Mutating a nanobody against a PaaI family thioesterase

The target was a PaaI family thioesterase from Candidatus Lokiarchaeota.

Target sequence: MSQKFFQDLWPEELSYCFGCGRNNKDGLQIKSYWEGDESLCIWTPKEYLKAGKDILCGGIVATIIDCHCLNTAIAVAYKRETRELGTEPFIPYATGSLRMELKKPIPIQKPIILKAKVDQIQDKKIIVSCLLFSDNILCAKGEIIALRVSKDFWKQ

Starting nanobody, numbered sequentially along the chain: QVQLVESGGGLVQAGGSLRLSCAASGSISRFLIMGWYRQAPGKQREVVATSIGGFYTYYADSVKGRFTISRDNDKNTVDLQMNNLKPEDTADYYCRATRDGGEEILIDYWGQGTQVTVSS

All structures and binding effects described here were predicted by computation, and none was measured.

The first design put E104Y into the starting nanobody, the initial template, and this was predicted to be highly unfavorable to binding. E104, in CDR3, had rested against the target's L131, L138 and K141 and formed a salt bridge with that lysine. The mutant could not be placed reliably on the target. Tyrosine is neutral and bulkier, so either lost charge pairing or crowding may have been responsible.

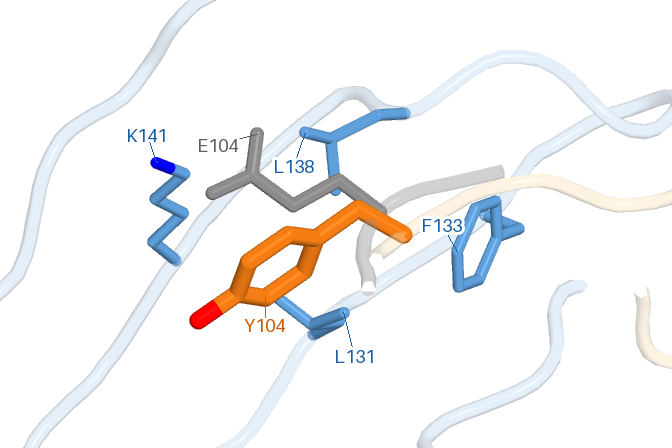
E104Y near target L131, F133, L138 and K141, with the old side chain gray, the new one orange and target residues blue. The close-ups each come from a single predicted structure, whose polar contacts are dashed; the text counts only contacts that most of the models share.

For the binder carrying R30H and Y56I, predicted association was strongly disfavored relative to the template. R30 in CDR1 had paired with the target's E35, while Y56 in CDR2 had lain against target I42 and hydrogen-bonded to T44. Histidine is shorter than arginine and mostly uncharged, and isoleucine has no hydroxyl. No trustworthy binding mode emerged, and the two effects could not be separated.

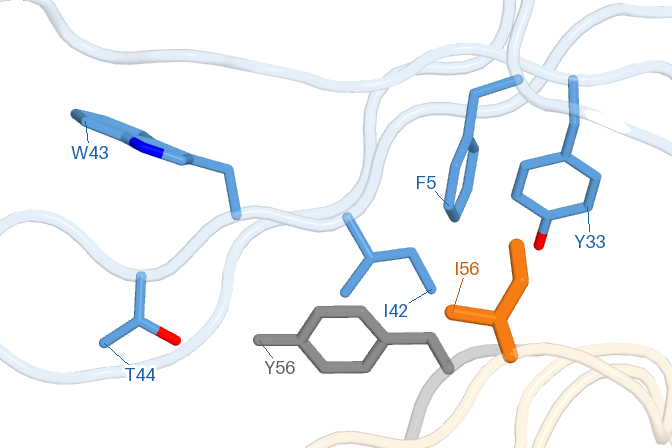
Y56I beside target F5, Y33, I42, W43 and T44.

L32V was computed to be much worse. This CDR1 leucine had touched the target's L40, which the shorter valine might fail to reach. With the mutant's position on the target uncertain, the contacts could not explain so large a loss.

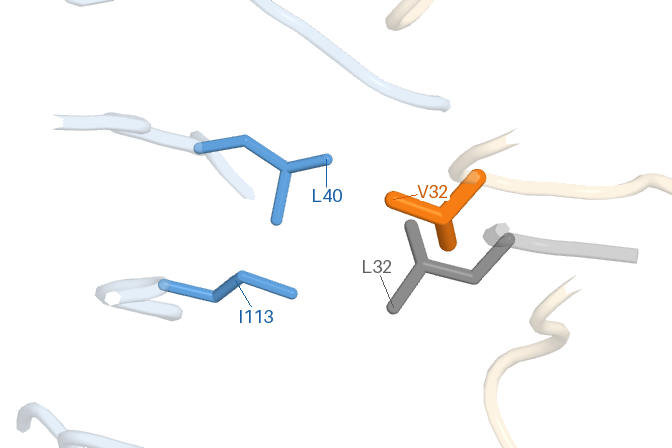
L32V beside target L40 and I113.

With E103W, predicted affinity rose sharply. The CDR3 glutamate had only grazed target L131. Tryptophan spread across the target's E38, K115, A116, K117, S129, C130 and L131, and its backbone hydrogen-bonded to K115. A broad ring probably suited this strand surface because it could cover both the leucine and the hydrocarbon stems of the lysines. Elsewhere, binder Y37, Y56 and Y58 gained hydrogen bonds, while L32 loosened from target L40. This design became the template.

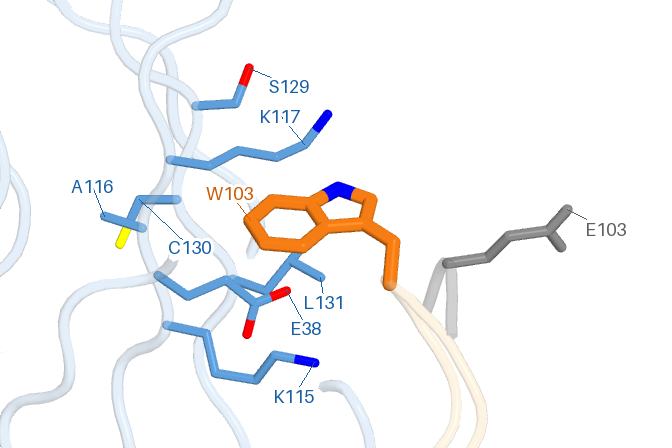
E103W among target E38, K115, A116, K117, S129, C130 and L131.

I52V and Y56Q, placed together in the template's CDR2, appeared unfavorable to modelled binding. I52 had reached the target's I42, P111 and I113, whereas valine kept only I42. Y56 had contacted target I42, W43 and P111 and hydrogen-bonded to T44, but glutamine merely brushed K31 and I42. Thinner coverage of this largely nonpolar patch was a likely cause, although neither mutation was tested alone.

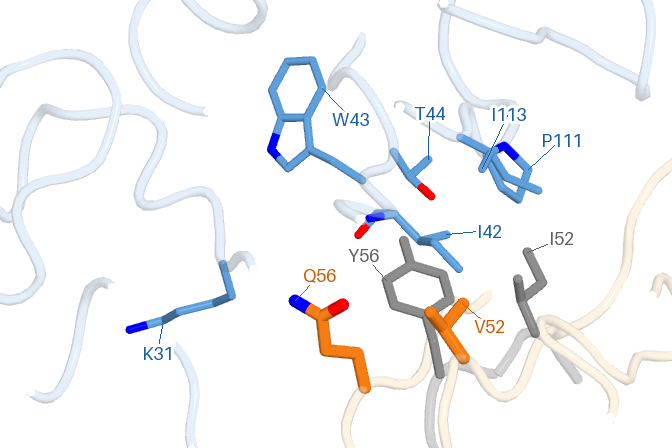
Y56Q and I52V near target K31, I42, W43, T44, P111 and I113.

For the F55R binder, predicted association was on par with the template. Arginine kept the CDR2 phenylalanine's contacts with target Q3, F5 and Y33 and added a hydrogen bond to the Q3 backbone. Its long stem and flat tip apparently substituted for the ring without net benefit, and the mutation was not kept.

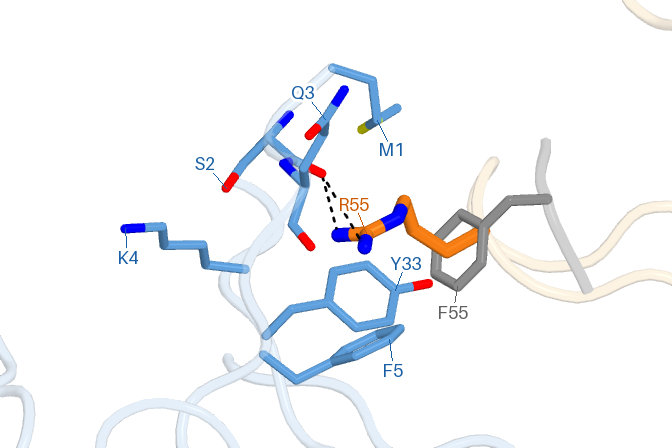
F55R beside target residues M1 through F5 and Y33.

L32F came out worse in the prediction. In this template, L32 only skimmed the target's L40 and I113, and phenylalanine pressed against both. The added contact did not explain the loss, though a rigid ring may have fitted poorly beside CDR1.

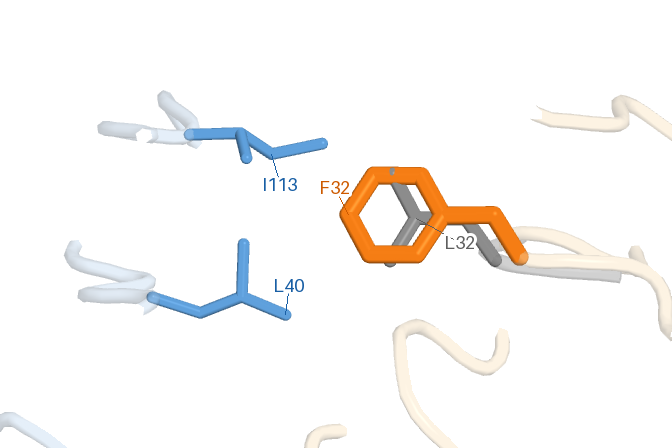
L32F beside target L40 and I113.

With F55Y, computed affinity stayed about where it was. Tyrosine retained target F5 and Y33 and exchanged Q3 for I42. As with arginine, the position seemed tolerant of added polarity. The template was unchanged.

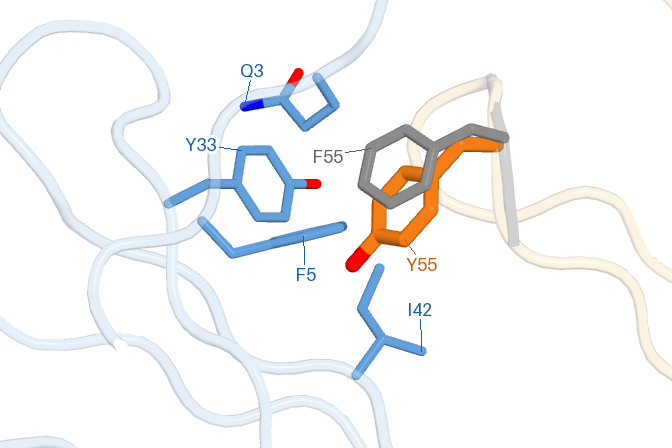
F55Y near target Q3, F5, Y33 and I42.

W103G, when placed in the template, was predicted to be unfavorable to binding. Glycine left only glancing contact with target K115 and L131 where the ring had covered a wide area, and the neighboring binder G102 lost its backbone hydrogen bond to K115. This supported the inference that the tryptophan's bulk mattered, perhaps also by steadying the loop.

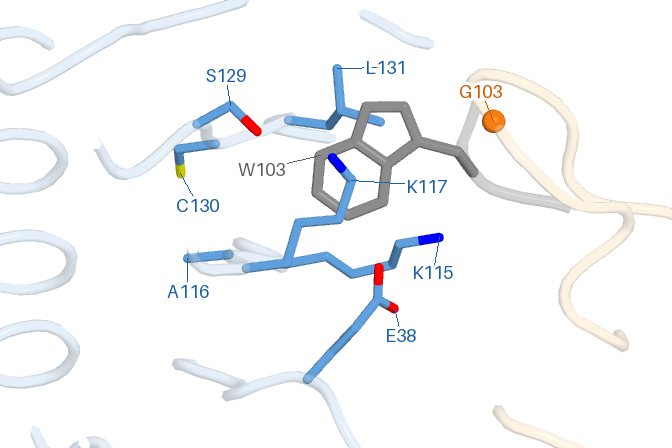
W103G among target E38, K115, A116, K117, S129, C130 and L131.

For the binder carrying G53N, modelled association was disfavored. The CDR2 glycine had sat loosely by target Y33 and I42. Asparagine made a hydrogen bond to Y33, but the binder's I52 lost contact with target I113. The new side chain may have shifted the loop, trading nonpolar burial for a polar bond of less value.

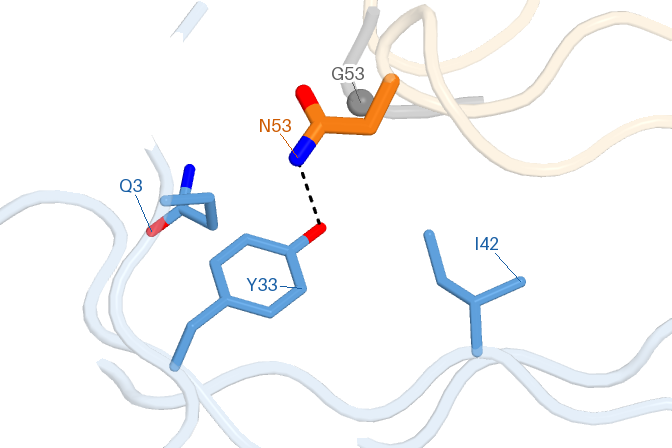
G53N near target Q3, Y33 and I42.

D100F was computed to be better. The CDR3 aspartate had formed a salt bridge with target K115 but also lay near the like-charged E38. Phenylalanine settled against the target's L40, K115 and F133. Removing the repulsion and covering nonpolar surface probably outweighed the lost salt bridge. This design, carrying W103 and F100, became the template.

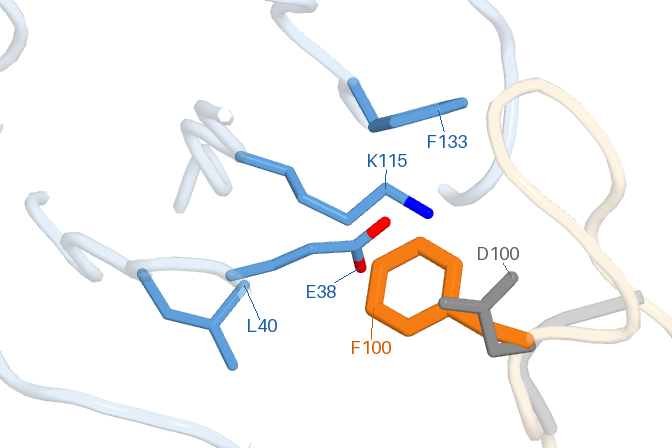
D100F among target E38, L40, K115 and F133.

With G54R and Y58H in CDR2, predicted affinity was essentially unchanged. G54 had made no lasting contact. Arginine lay against target Y33, formed a salt bridge with E35 and made hydrogen bonds involving Y33 and W34. Histidine gave up Y58's contacts with target K110 and P111, and binder R96 lost its salt bridge to target D135. Gains and losses may have cancelled, and neither mutation was retained here.

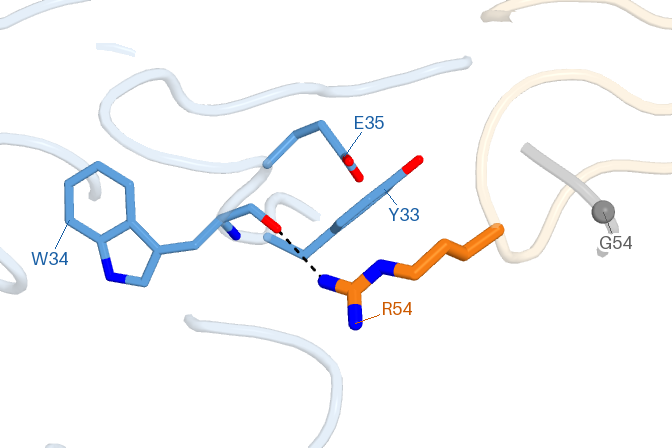
G54R beside target Y33, W34 and E35.

G54R alone in the same template seemed inconsequential for modelled binding. Arginine made the same new contacts with target Y33, W34 and E35, while binder F55 drew away from target I42. Y58H had therefore probably not masked a large gain. An exposed salt bridge can be worth little once the arginine has paid for shedding water and mobility. The template stayed as it was.

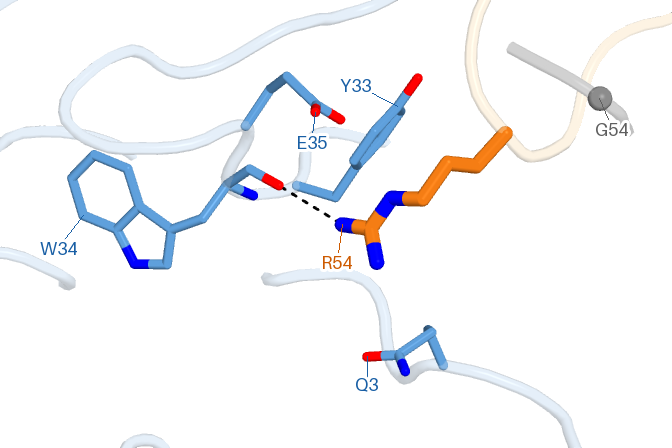
G54R near target Q3, Y33, W34 and E35.

For the binder carrying G54R and F55N, predicted association was favored over the template. Arginine now lay against target Q3 and Y33, with a backbone hydrogen bond to Y33 and no salt bridge to E35. Asparagine kept only target F5 of the phenylalanine's partners, and binder Y56 lost its hydrogen bonds to target T44. The contacts did not clearly explain the gain. A smaller neighbor may have let arginine settle better, but F55N was never tried alone. Both mutations entered the template.

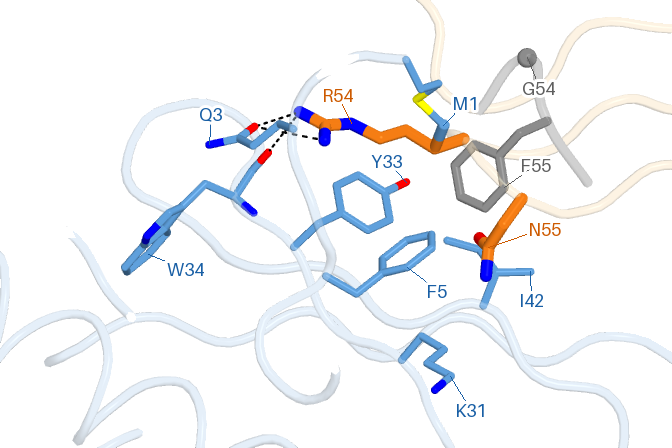
F55N and G54R near target M1, Q3, F5, K31, Y33, W34 and I42.

L32W came out far worse by computation. Leucine had been resting on target I113, whereas tryptophan contacted E35 and L40. Binder N55 lost target F5 and G102 lost its hydrogen bond to target K115, although Y37 and Y56 regained hydrogen bonds. The large ring may have displaced the binder. Alongside valine and phenylalanine, this suggested a narrow preference for leucine's size and shape.

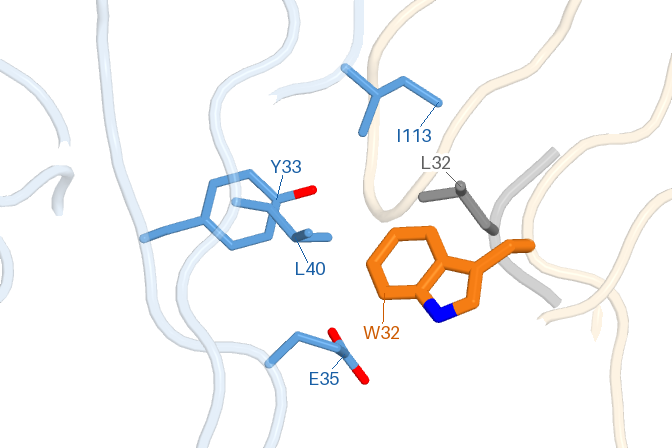
L32W near target Y33, E35, L40 and I113.

With F100D and W103G, predicted affinity fell. Aspartate recovered its salt bridge to target K115, but lost F133 and again approached E38. Glycine kept a backbone hydrogen bond to K115 and none of the tryptophan's broad coverage. The result agreed with the earlier single mutations at both positions, and polar bonds to the lysine apparently could not replace the two rings.

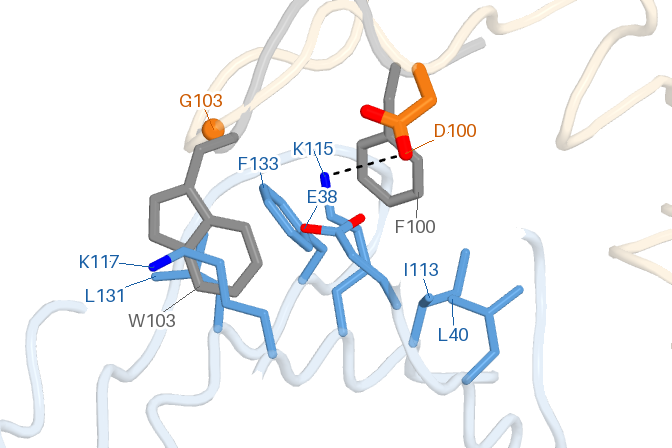
W103G and F100D among target E38, L40, I113, K115, K117, L131 and F133.

The best design overall carried G54R, F55N, D100F and E103W. It was predicted to bind far better than the starting nanobody, and its interface was modelled with confidence.

Final sequence: QVQLVESGGGLVQAGGSLRLSCAASGSISRFLIMGWYRQAPGKQREVVATSIGRNYTYYADSVKGRFTISRDNDKNTVDLQMNNLKPEDTADYYCRATRFGGWEILIDYWGQGTQVTVSS

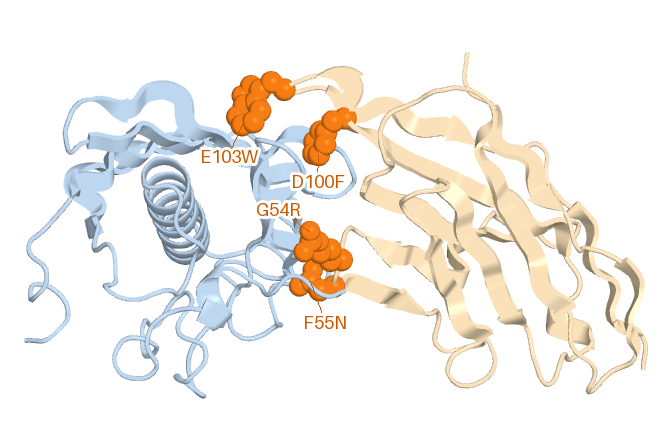
The final complex, with the target pale blue, the binder pale orange and side chains that differ from the start as orange spheres.

The predictions favored aromatic side chains in CDR3 against the target's strands: tryptophan at binder position 103, over target K115, K117 and L131, and phenylalanine at 100, against K115 and F133. They also favored keeping binder E104 paired with target K141 and keeping leucine at 32. Binder I52 and Y56 on the target's I42 and P111 patch, and R30 opposite E35, looked worth preserving, although the evidence came only from paired mutations. Near target Q3, F5 and Y33, binder position 55 tolerated several side chains, and R54 was favored only together with N55.

The changes to avoid, according to the predictions, were an acid at binder position 100 beside target E38, loss of the ring at 103, tyrosine at 104, asparagine in place of G53, and smaller or aromatic residues at 32. Extra hydrogen bonds or salt bridges around the target's Y33 did not by themselves improve predicted binding.